# Minibinder design against a Bacteroidota plasmid stabilization system protein

The target is a plasmid stabilization system protein from Bacteroidota, possibly one domain of it: MNYKYVMHEEAVKDLVEAYLWYEKQREGLGGEFLSAIQNIVLRISLNPEVFAERSNRKYREATVRKFPYSVVFSVYKRKKEIFISSVHHHKRDPYKKYRA

The first template is a 90-residue minibinder: MKNKFKNEKELKREIKKYKRFLKRLFYLMFGYDSDEISEEDKEEILNIIRKSLEKKFRELYEEDTGRTVDDIIRELADEIVREYKEAKKR

Predicted structure:
């Protein structure tokens, strides 16, 4: 039933960076952020196809509740696997696209 | 204003919060479908800690209390892996 998932190193870095930032704003807020991530990742693993395709070819995006972040992932149906490529901040999306 | 360590209580508090975060992150990365934690997985978590948080620990404290920041990071990673393995056993 559940898809297995693999989290890319970039997505892990994104999570650490966001957690530290939120925890600096208020003690405990980083934990709330991580809970929101855990919830959305669980939902993705259960039913990845309910989340809209962004470019239709490679990626789907799931909005994180309460936080201005999205989880970007790909679905590999034959293997029943999900590849989480990033966890990005909505306001920084154009900048992250350029990566340079 | 110059401090070697603000105090050990602040460092321990940060390490405890960091440990909780890393446990949840580790479980998020590997936890519910992984059968074993290899030495490679342990090294991966060490690298994550170093790349992401070693700098923060160093910025908080210019010197530790008889232990290096790297030693603290290694202990933290070992403990997280150990707790994960115990949870998987039963």
């Amino acid at each position: 039933m559940n898809y297995k998932y693999v989290m890319h190193e970039e997505a892990v870095k994104d999570l650490v960076e966001a957690y530290l930032w939120y925890e600096k704003q208020r003690e405990g807020l980083g934990g709330e952020f991580l809970s929101a991530i855990q919830n959305i990742v669980l939902r993705i693993s259960l039913n990845p196809e309910v989340f809209a395709e962004r470019s239709n070819r490679k990626y789907r995006e799931a909005t994180v509740r309460k936080f201005p972040y999205s989880v970007v992932f790909s679905v590999y149906k034959r293997k029943k696997e999900i590849f989480i490529s990033s966890v990005h901040h909505h306001k920084r999306d154009p900048y992250k696209k350029y990566r340079a | 204003m110059k401090n070697k360590f603000k105090n050990e209580k602040e460092l321990k508090r940060e390490i405890k919060k960091y440990k909780r975060f890393l446990k949840r992150l580790f479980y998020l990365m590997f936890g519910y479908d992984s059968d074993e934690i290899s030495e490679e997985d342990k090294e991966e978590i060490l690298n994550i800690i170093r790349k992401s948080l070693e700098k923060k620990f160093r910025e908080l404290y210019e010197e530790d209390t008889g232990r290096t920041v790297d030693d603290i990071i290694r202990e933290l990673a070992d403990e997280i892996v150990r707790e994960y393995k115990e949870a998987k056993k039963r």

Structures and binding outcomes alike are computed: each verdict rests on how the interface looks in a predicted structure, and nothing here has been measured.

## 1. L28E + D33P

L28 sits on the binder's helix 1. Its backbone hydrogen-bonds to the target's Y5, and its side chain packs against the target's M7, Q38 and V41. D33, in the loop that follows, only grazes the target's K4 and Y5. The first mutation puts an acid in place of a greasy side chain; the second brings in a proline.

For the L28E + D33P variant, the interface with the target is predicted to bind far worse, so the template stays. The model finds no dependable placement for the pair. A likely reason is that a charged side chain suits the nonpolar M7 and V41 poorly, though D33P could share the blame.

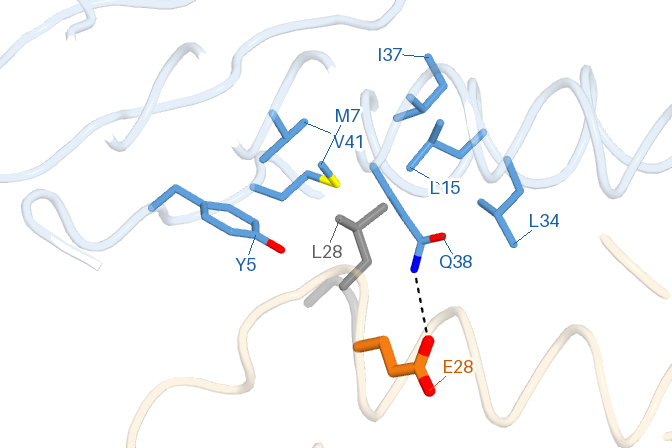
Close-up of L28E, with the old side chain in gray, the new one in orange and the target's residues, including Y5, M7, Q38 and V41, in blue. Throughout, dashed lines are the polar contacts of just the one model drawn; the discussion ignores those that don't recur across predictions.

## 2. K17R + F21V + K51Y

K17 and F21 are both on helix 1. K17 forms a salt bridge with the target's E23, while F21 packs against the target's V16, Y19 and L34. K51, on helix 2, has no lasting contact with the target.

The predicted effect of K17R + F21V + K51Y on binding, judged against the template, is a large reduction, and the template is kept. No reliable docked arrangement comes out of the model. K17R keeps the positive charge, so the loss of F21's large aromatic ring may matter more, but the three mutations are not separated.

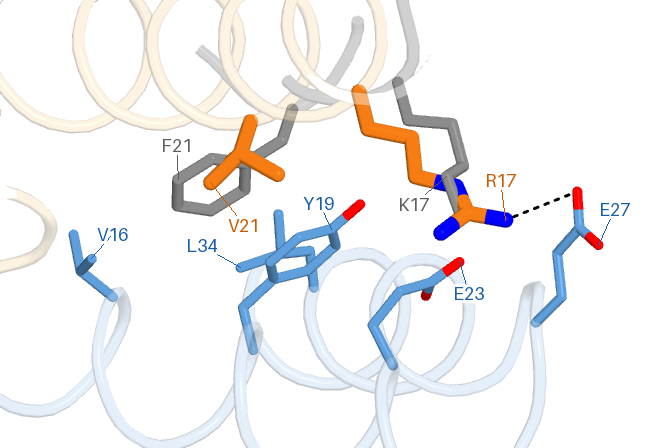
Close-up of K17R and F21V, with the target's V16, Y19, E23, E27 and L34.

## 3. K17L + F21Y + R24E

This step returns to K17, with its salt bridge to the target's E23, and to F21, which packs on V16, Y19 and L34. It also changes R24, one turn further along helix 1. The R24 side chain hydrogen-bonds to the backbone of the target's G31 and to S35 and Q38, and it packs on L34.

Introduced into the binder, K17L + F21Y + R24E gives a modelled affinity that is severely compromised; the template does not change. Again the binder cannot be placed with confidence. One plausible reason is that K17L has no charge to offer E23, but any of the three could contribute.

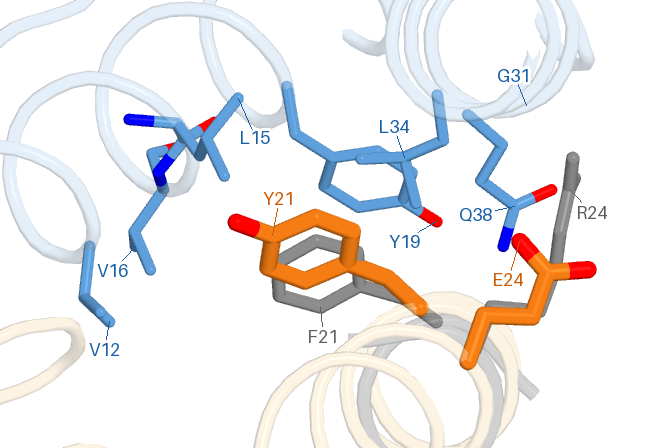
Close-up of F21Y and R24E, with target residues including V16, Y19, G31, L34 and Q38.

## 4. M29A + D70A

M29 lies on helix 1 and packs on the target's V12. D70 is on helix 4 and has no lasting contact with the target. Both become alanine.

M29A + D70A in the binder: likely on par with the template, which is retained. A29 now makes a backbone-to-backbone hydrogen bond with the target's M7, and the binder's I49 packs on V12. K17 loses its salt bridge with E23. The new contact from I49 may make up for the smaller side chain at position 29.

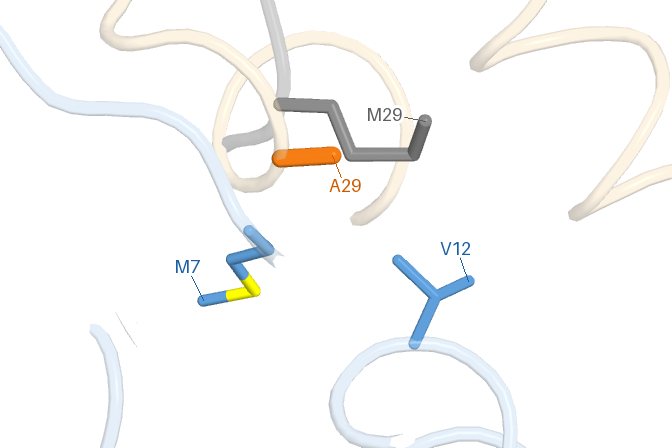
Close-up of M29A, with the target's M7 and V12.

## 5. L25R + L28Q + M29I

All three positions are on helix 1. L25 packs on the target's V12 and L15. L28 packs on M7, Q38 and V41, with its backbone hydrogen-bonded to Y5. M29 packs on V12.

For L25R + L28Q + M29I, binding to the target is predicted to be much lower, and the template stands. The model settles on no credible pose. L25R places a charge, and L28Q a polar group, where the target is largely nonpolar, which probably costs packing. M29I remains greasy and is a less obvious suspect.

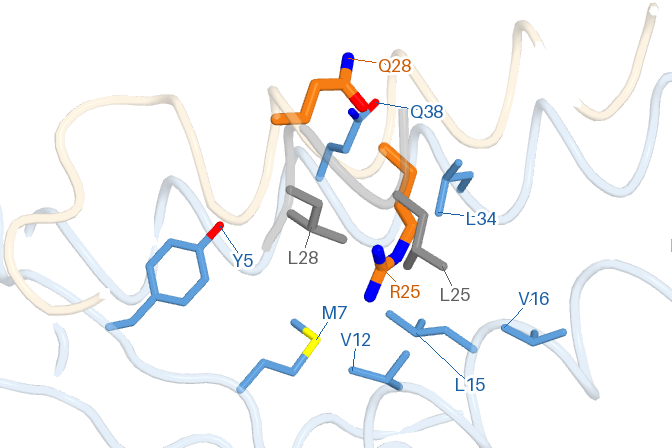
Close-up of L28Q and L25R, the variant laid onto the earlier design's pose, with target residues including Y5, M7, V12, L15 and Q38.

## 6. F30L + D33A + V81L

F30, near the end of helix 1, and V81, on helix 4, have no lasting contact with the target. D33, in the loop, makes only slight contact with the target's K4 and Y5. The mutations swap one greasy side chain for another at positions 30 and 81 and remove a negative charge at 33.

For the F30L + D33A + V81L variant, the interface with the target is predicted to bind better, and this variant becomes the template. A33 now packs on K4, and the binder's Y32 packs on N2, while K17 loses its salt bridge with E23. The new loop contacts may help, but no single mutation can be credited.

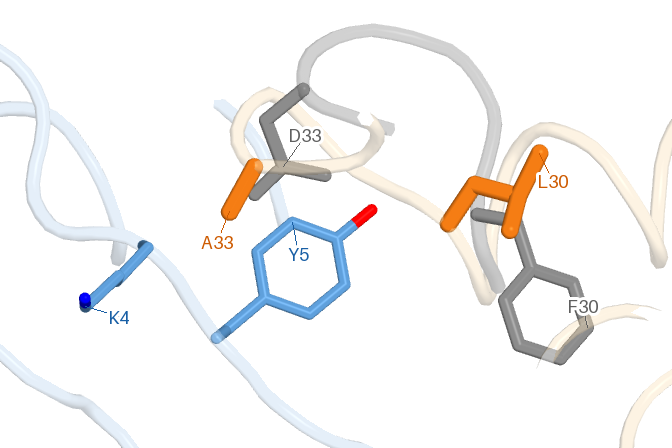
Close-up of D33A and F30L, with the target's K4 and Y5.

## 7. Y18T + L25P

In the new template, Y18 on helix 1 packs on the target's Y19 and L20, and L25 packs on L15. The mutations exchange an aromatic ring for a small polar side chain and put a proline inside the helix.

The predicted effect of Y18T + L25P on binding, judged against the template, is a large reduction, so the template carries over. The model offers no trustworthy pose. Proline generally disrupts helices, so L25P may disturb the segment that carries many of the contacts; Y18T could add to the damage.

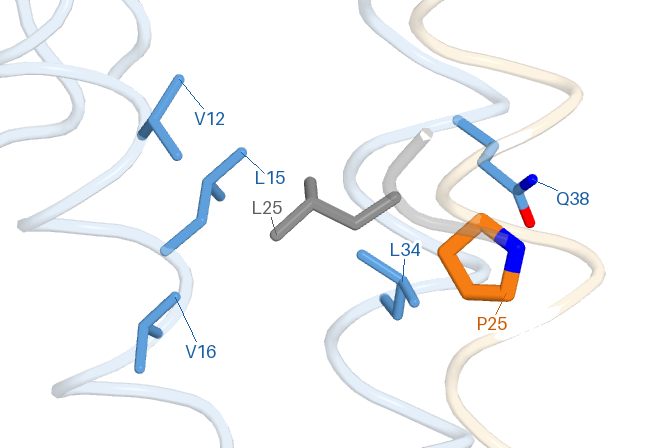
Close-up of L25P, the variant laid onto the earlier design's pose, with the target's V12, L15, V16, L34 and Q38.

## 8. K42A + Y84R

K42 is on helix 2 and Y84 on helix 4. Neither has a lasting contact with the target.

Introduced into the binder, K42A + Y84R gives a modelled affinity that is greatly improved, and the variant becomes the template. The two new side chains do not touch the target either. Elsewhere, K17 forms a salt bridge with the target's E27, L25 adds V12 to its packing, and K51 packs on E9. Y18, Y32 and A33 give up their contacts with Y19, N2 and K4. The binder may sit differently on the target, but the contacts do not show how these distant mutations would cause that.

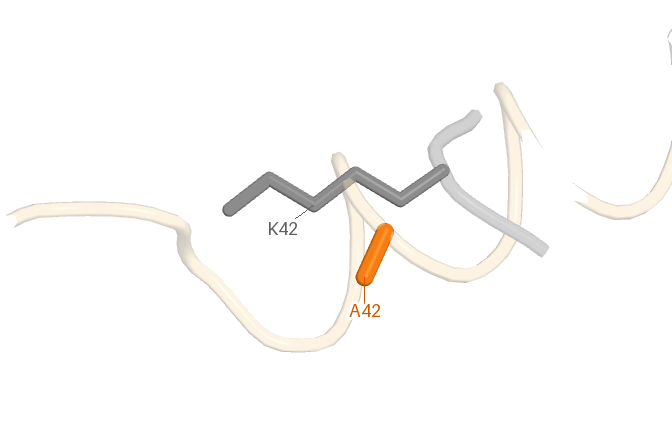
Close-up of K42A, with no target residue close enough to be drawn.

## 9. I15L + Y32T + S52E

I15, on helix 1, and Y32, in the loop, have no lasting contact with the target in this template. S52, on helix 2, does: its side chain hydrogen-bonds to the backbone of the target's E9, and it packs on V12 and K13.

I15L + Y32T + S52E in the binder: likely a far poorer binder than the template, which remains in place. E52 packs on K13 and V16 but loses the hydrogen bond to E9, and E54 loses its salt bridge with K13. An acid at position 52 may be unwelcome near the acidic E9, though the other two mutations remain possible causes.

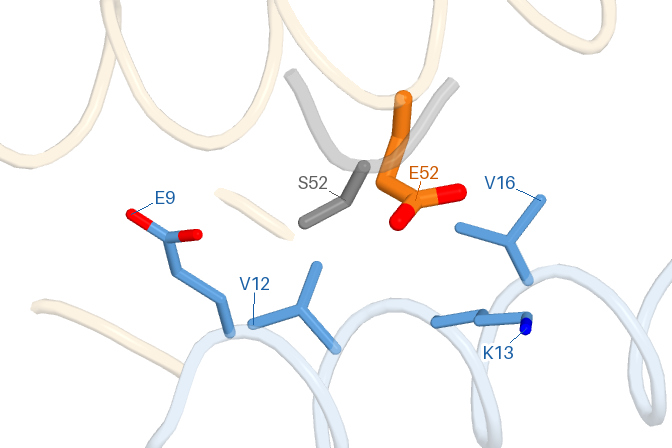
Close-up of S52E, with the target's E9, V12, K13 and V16.

## 10. E14Q + D70A

E14, on helix 1, and D70, on helix 4, both lack lasting contacts with the target. Each mutation removes a negative charge.

For E14Q + D70A, binding to the target is predicted to be much lower, and the template is unchanged. Q14 only brushes the target's E27. K17 trades its salt bridge with E27 for one with E23, K51 no longer packs on E9, and S52 loses its hydrogen bond to the E9 backbone. Those losses around E9 may explain part of the drop, but not why these two mutations bring it about.

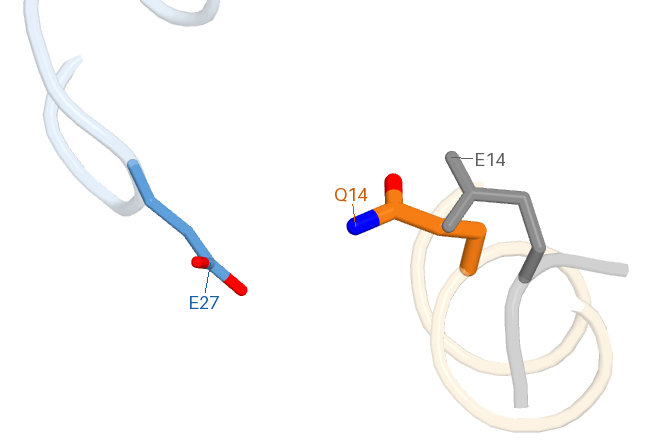
Close-up of E14Q, with the target's E27.

## 11. S52A + F57L + L60M

S52 hydrogen-bonds through its side chain to the backbone of the target's E9 and packs on V12 and K13. F57, on helix 3, packs on V16 and L20. L60, a turn later, makes slight contact with L20.

For the S52A + F57L + L60M variant, the interface with the target is predicted to bind far worse, and the template holds. A52 and L57 pack on the same target residues as before, and I48 gains V12. Alanine has no hydroxyl, so the hydrogen bond to E9 is gone, a likely but unproven part of the loss.

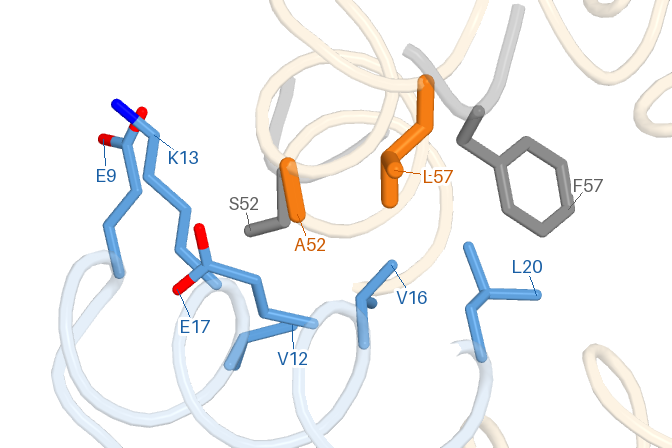
Close-up of S52A and F57L, with target residues including E9, V12, K13, V16 and L20.

## 12. K4P + K85R

K4 lies in the loop before helix 1 and K85 on helix 4, both without lasting target contacts. One mutation introduces a proline; the other keeps the positive charge.

The predicted effect of K4P + K85R on binding, judged against the template, is a large reduction, so the template stays. Neither new residue reaches the target. Y18 regains Y19 and L20, and R24 adds a hydrogen bond to Q38, but K17 loses its salt bridge with E27, L25 its packing on V12 and K51 its packing on E9. The contacts do not reveal how such distant mutations produce these shifts.

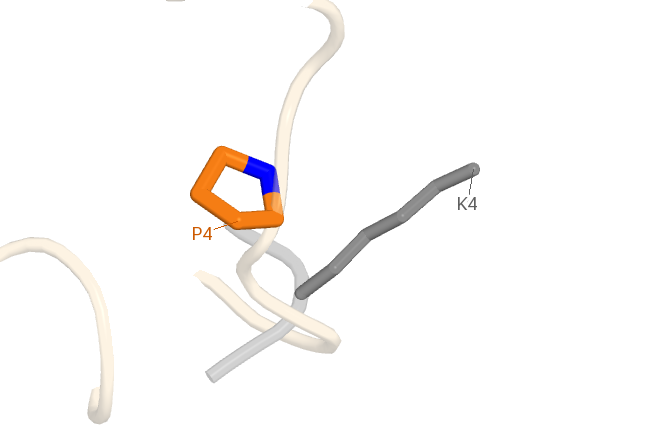
Close-up of K4P, the old binder laid onto the new pose, with no target residue close enough to be drawn.

## 13. F21Y + I48V + F57I

F21 packs on the target's V16, Y19 and L34. I48, on helix 2, packs on E9, and F57, on helix 3, on V16 and L20.

Introduced into the binder, F21Y + I48V + F57I gives a modelled affinity that is severely compromised, and the template persists. The model yields no reliable pose. F21Y adds a polar hydroxyl in a mostly greasy area, and F57I gives up an aromatic ring; either may hurt, and the step cannot tell them apart.

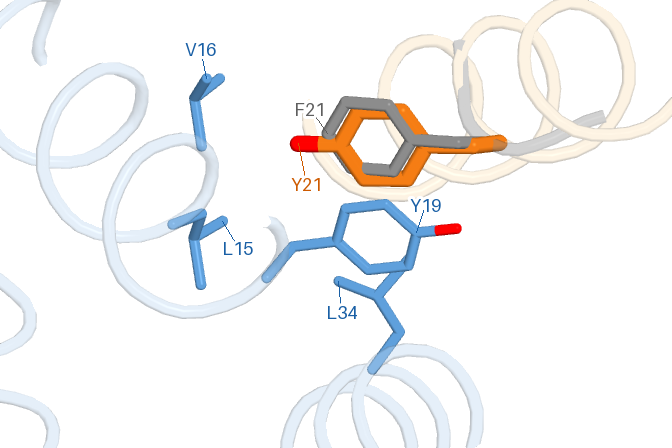
Close-up of F21Y, with the target's L15, V16, Y19 and L34.

## 14. M29A + Y32T

M29 packs on the target's V12. Y32, in the loop, has no lasting contact in this template.

M29A + Y32T in the binder: likely a far poorer binder than the template, which is kept. T32 packs on the target's K4 and Y5 and hydrogen-bonds to the Y5 backbone, while A29 only skims M7 and V12. K17 loses its salt bridge with E27, K51 its packing on E9 and S52 its hydrogen bond to E9. The gains at position 32 may not repay these losses.

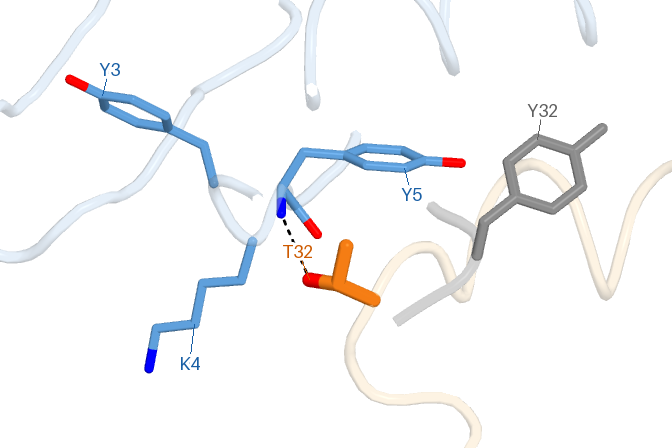
Close-up of Y32T, the old binder laid onto the new pose, with the target's Y3, K4 and Y5.

## 15. L25N + M29F + E54L

L25 packs on the target's V12 and L15, and M29 on V12. E54, in the loop between helices 2 and 3, packs on K13 and forms a salt bridge with it.

For L25N + M29F + E54L, binding to the target is predicted to be much lower, and the template remains. No convincing pose emerges. L25N puts a polar group against greasy residues and E54L cannot pair with K13's charge, so both are plausible causes; M29F is not excluded.

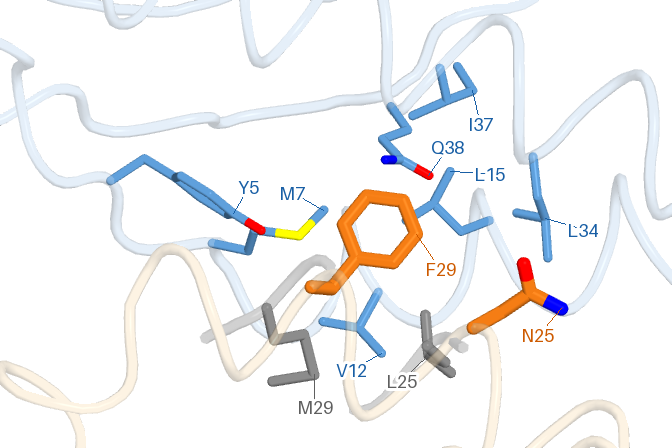
Close-up of M29F and L25N, with target residues including M7, V12, L15 and Q38.

## 16. F21M + R24L + S52N

F21 packs on the target's V16, Y19 and L34. R24 hydrogen-bonds to the G31 backbone and to S35, and packs on L34. S52 hydrogen-bonds to the E9 backbone and packs on V12 and K13.

For the F21M + R24L + S52N variant, the interface with the target is predicted to bind far worse, leaving the template as it was. M21 keeps Y19 and L34 but loses V16, L24 keeps only L34, and N52 has no lasting contact. Leucine cannot make arginine's side-chain hydrogen bonds, one likely cost among several.

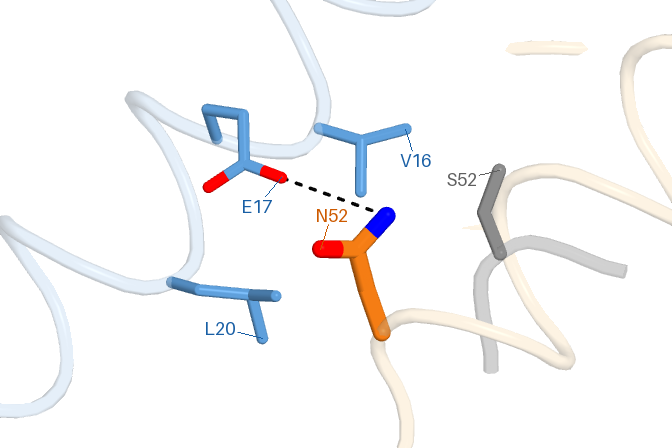
Close-up of S52N, the old binder laid onto the new pose, with the target's V16, E17 and L20.

## 17. Y32T + V69R

Y32, in the loop, and V69, on helix 4, have no lasting contacts with the target.

The predicted effect of Y32T + V69R on binding, judged against the template, is a large reduction, and the template is not replaced. T32 hydrogen-bonds to the backbone of the target's Y3, A33 packs on K4, and R69 stays clear of the target. K17 switches its salt bridge from E27 to E23, and E54 loses both its packing and its salt bridge with K13. That lost charge pair may contribute.

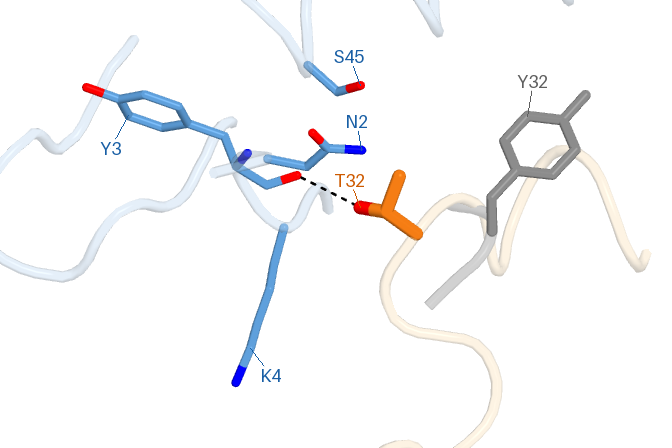
Close-up of Y32T, the old binder laid onto the new pose, with the target's N2, Y3, K4 and S45.

## 18. R24F + L25Q + S52F

R24 hydrogen-bonds to the target's G31 backbone and S35 and packs on L34. L25 packs on V12 and L15. S52 hydrogen-bonds to the E9 backbone and packs on V12 and K13.

Introduced into the binder, R24F + L25Q + S52F gives a modelled affinity that is severely compromised; the template is retained. The model cannot place this variant with confidence. Phenylalanine at 24 and 52 cannot supply the side-chain hydrogen bonds made there, which may be part of the reason, alongside the polar L25Q.

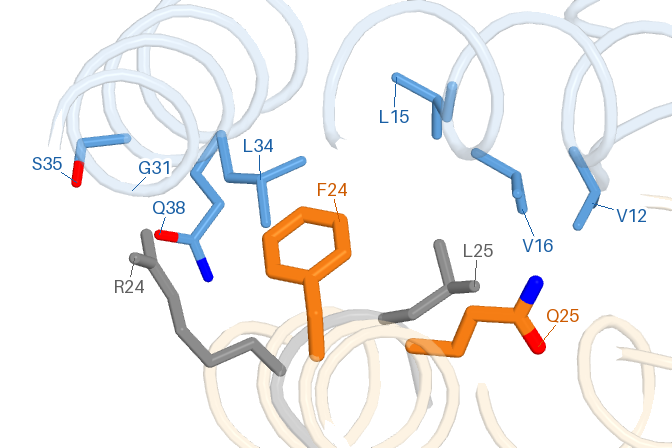
Close-up of R24F and L25Q, with target residues including V12, L15, G31, L34 and S35.

## 19. L28T + I48A

L28 hydrogen-bonds through its backbone to the target's Y5 and packs on M7 and Q38. I48 packs on E9.

L28T + I48A in the binder: likely a far poorer binder than the template, which stays. T28 keeps the backbone hydrogen bond to Y5 and gains one to Q38, but no longer packs on M7. A48 has no lasting contact, and K51 loses E9. Both new side chains are smaller, so lost packing may outweigh the added hydrogen bond.

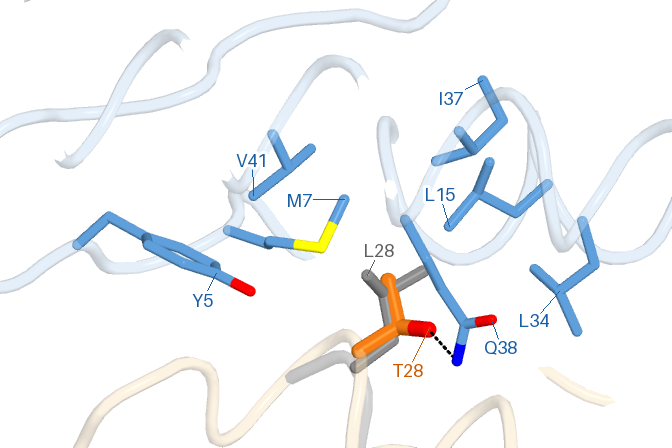
Close-up of L28T, with target residues including Y5, M7, Q38 and V41.

## The best design and what this target wants

The overall best is the template from step 8, which carries F30L, D33A, K42A, V81L and Y84R and is predicted to bind far better than the start: MKNKFKNEKELKREIKKYKRFLKRLFYLMLGYASDEISEEDAEEILNIIRKSLEKKFRELYEEDTGRTVDDIIRELADEILRERKEAKKR

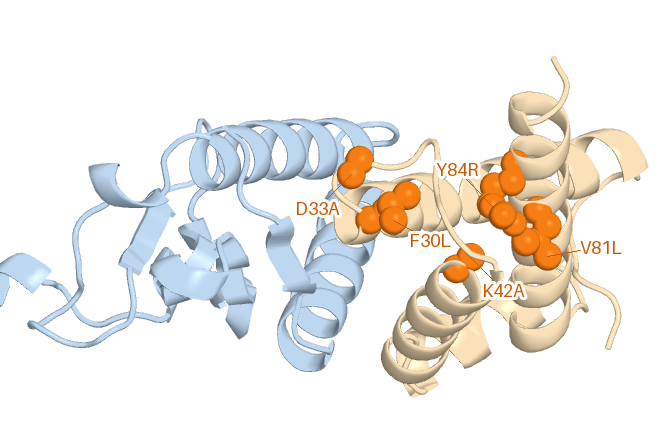
The whole final complex, with the target in pale blue, the binder in pale orange and the side chains that differ from the start as orange spheres.

Helix 1 carries most of the modelled interface. The predictions favor keeping F21 aromatic and without a hydroxyl, against the target's V16, Y19 and L34: valine, tyrosine and methionine all appear only in much poorer variants. They favor greasy leucines at 25 and 28, facing V12, L15 and M7; charged or polar replacements, and proline at 25, all coincide with large losses. R24 is best left as arginine, which combines hydrogen bonds to G31 and S35 with packing on L34. These positions were always changed alongside others, so each lesson is likely rather than proven.

Around the target's E9 and K13, the predictions favor a small hydroxyl side chain at 52 and an acid at 54, with I48 close by. On helix 3, F57 suits V16 and L20 better than leucine or isoleucine appears to, again only in combinations.

Some positions are less clear. M29A is neutral in one pairing and part of a large loss in another. K17 can pair with E23 or E27, yet the gain in step 6 came without either salt bridge, so that contact alone does not decide the outcome. Y32T adds contacts but falls in a much poorer variant each time, so more contacts do not guarantee a better prediction.

Finally, positions away from the target deserve care. K42A + Y84R comes with a large gain and K4P + K85R with a large loss, though none of the four touches the target. The predictions favor preserving the greasy face of helix 1 and the polar contacts around it, avoiding charge or proline within that face, and testing distant mutations one at a time.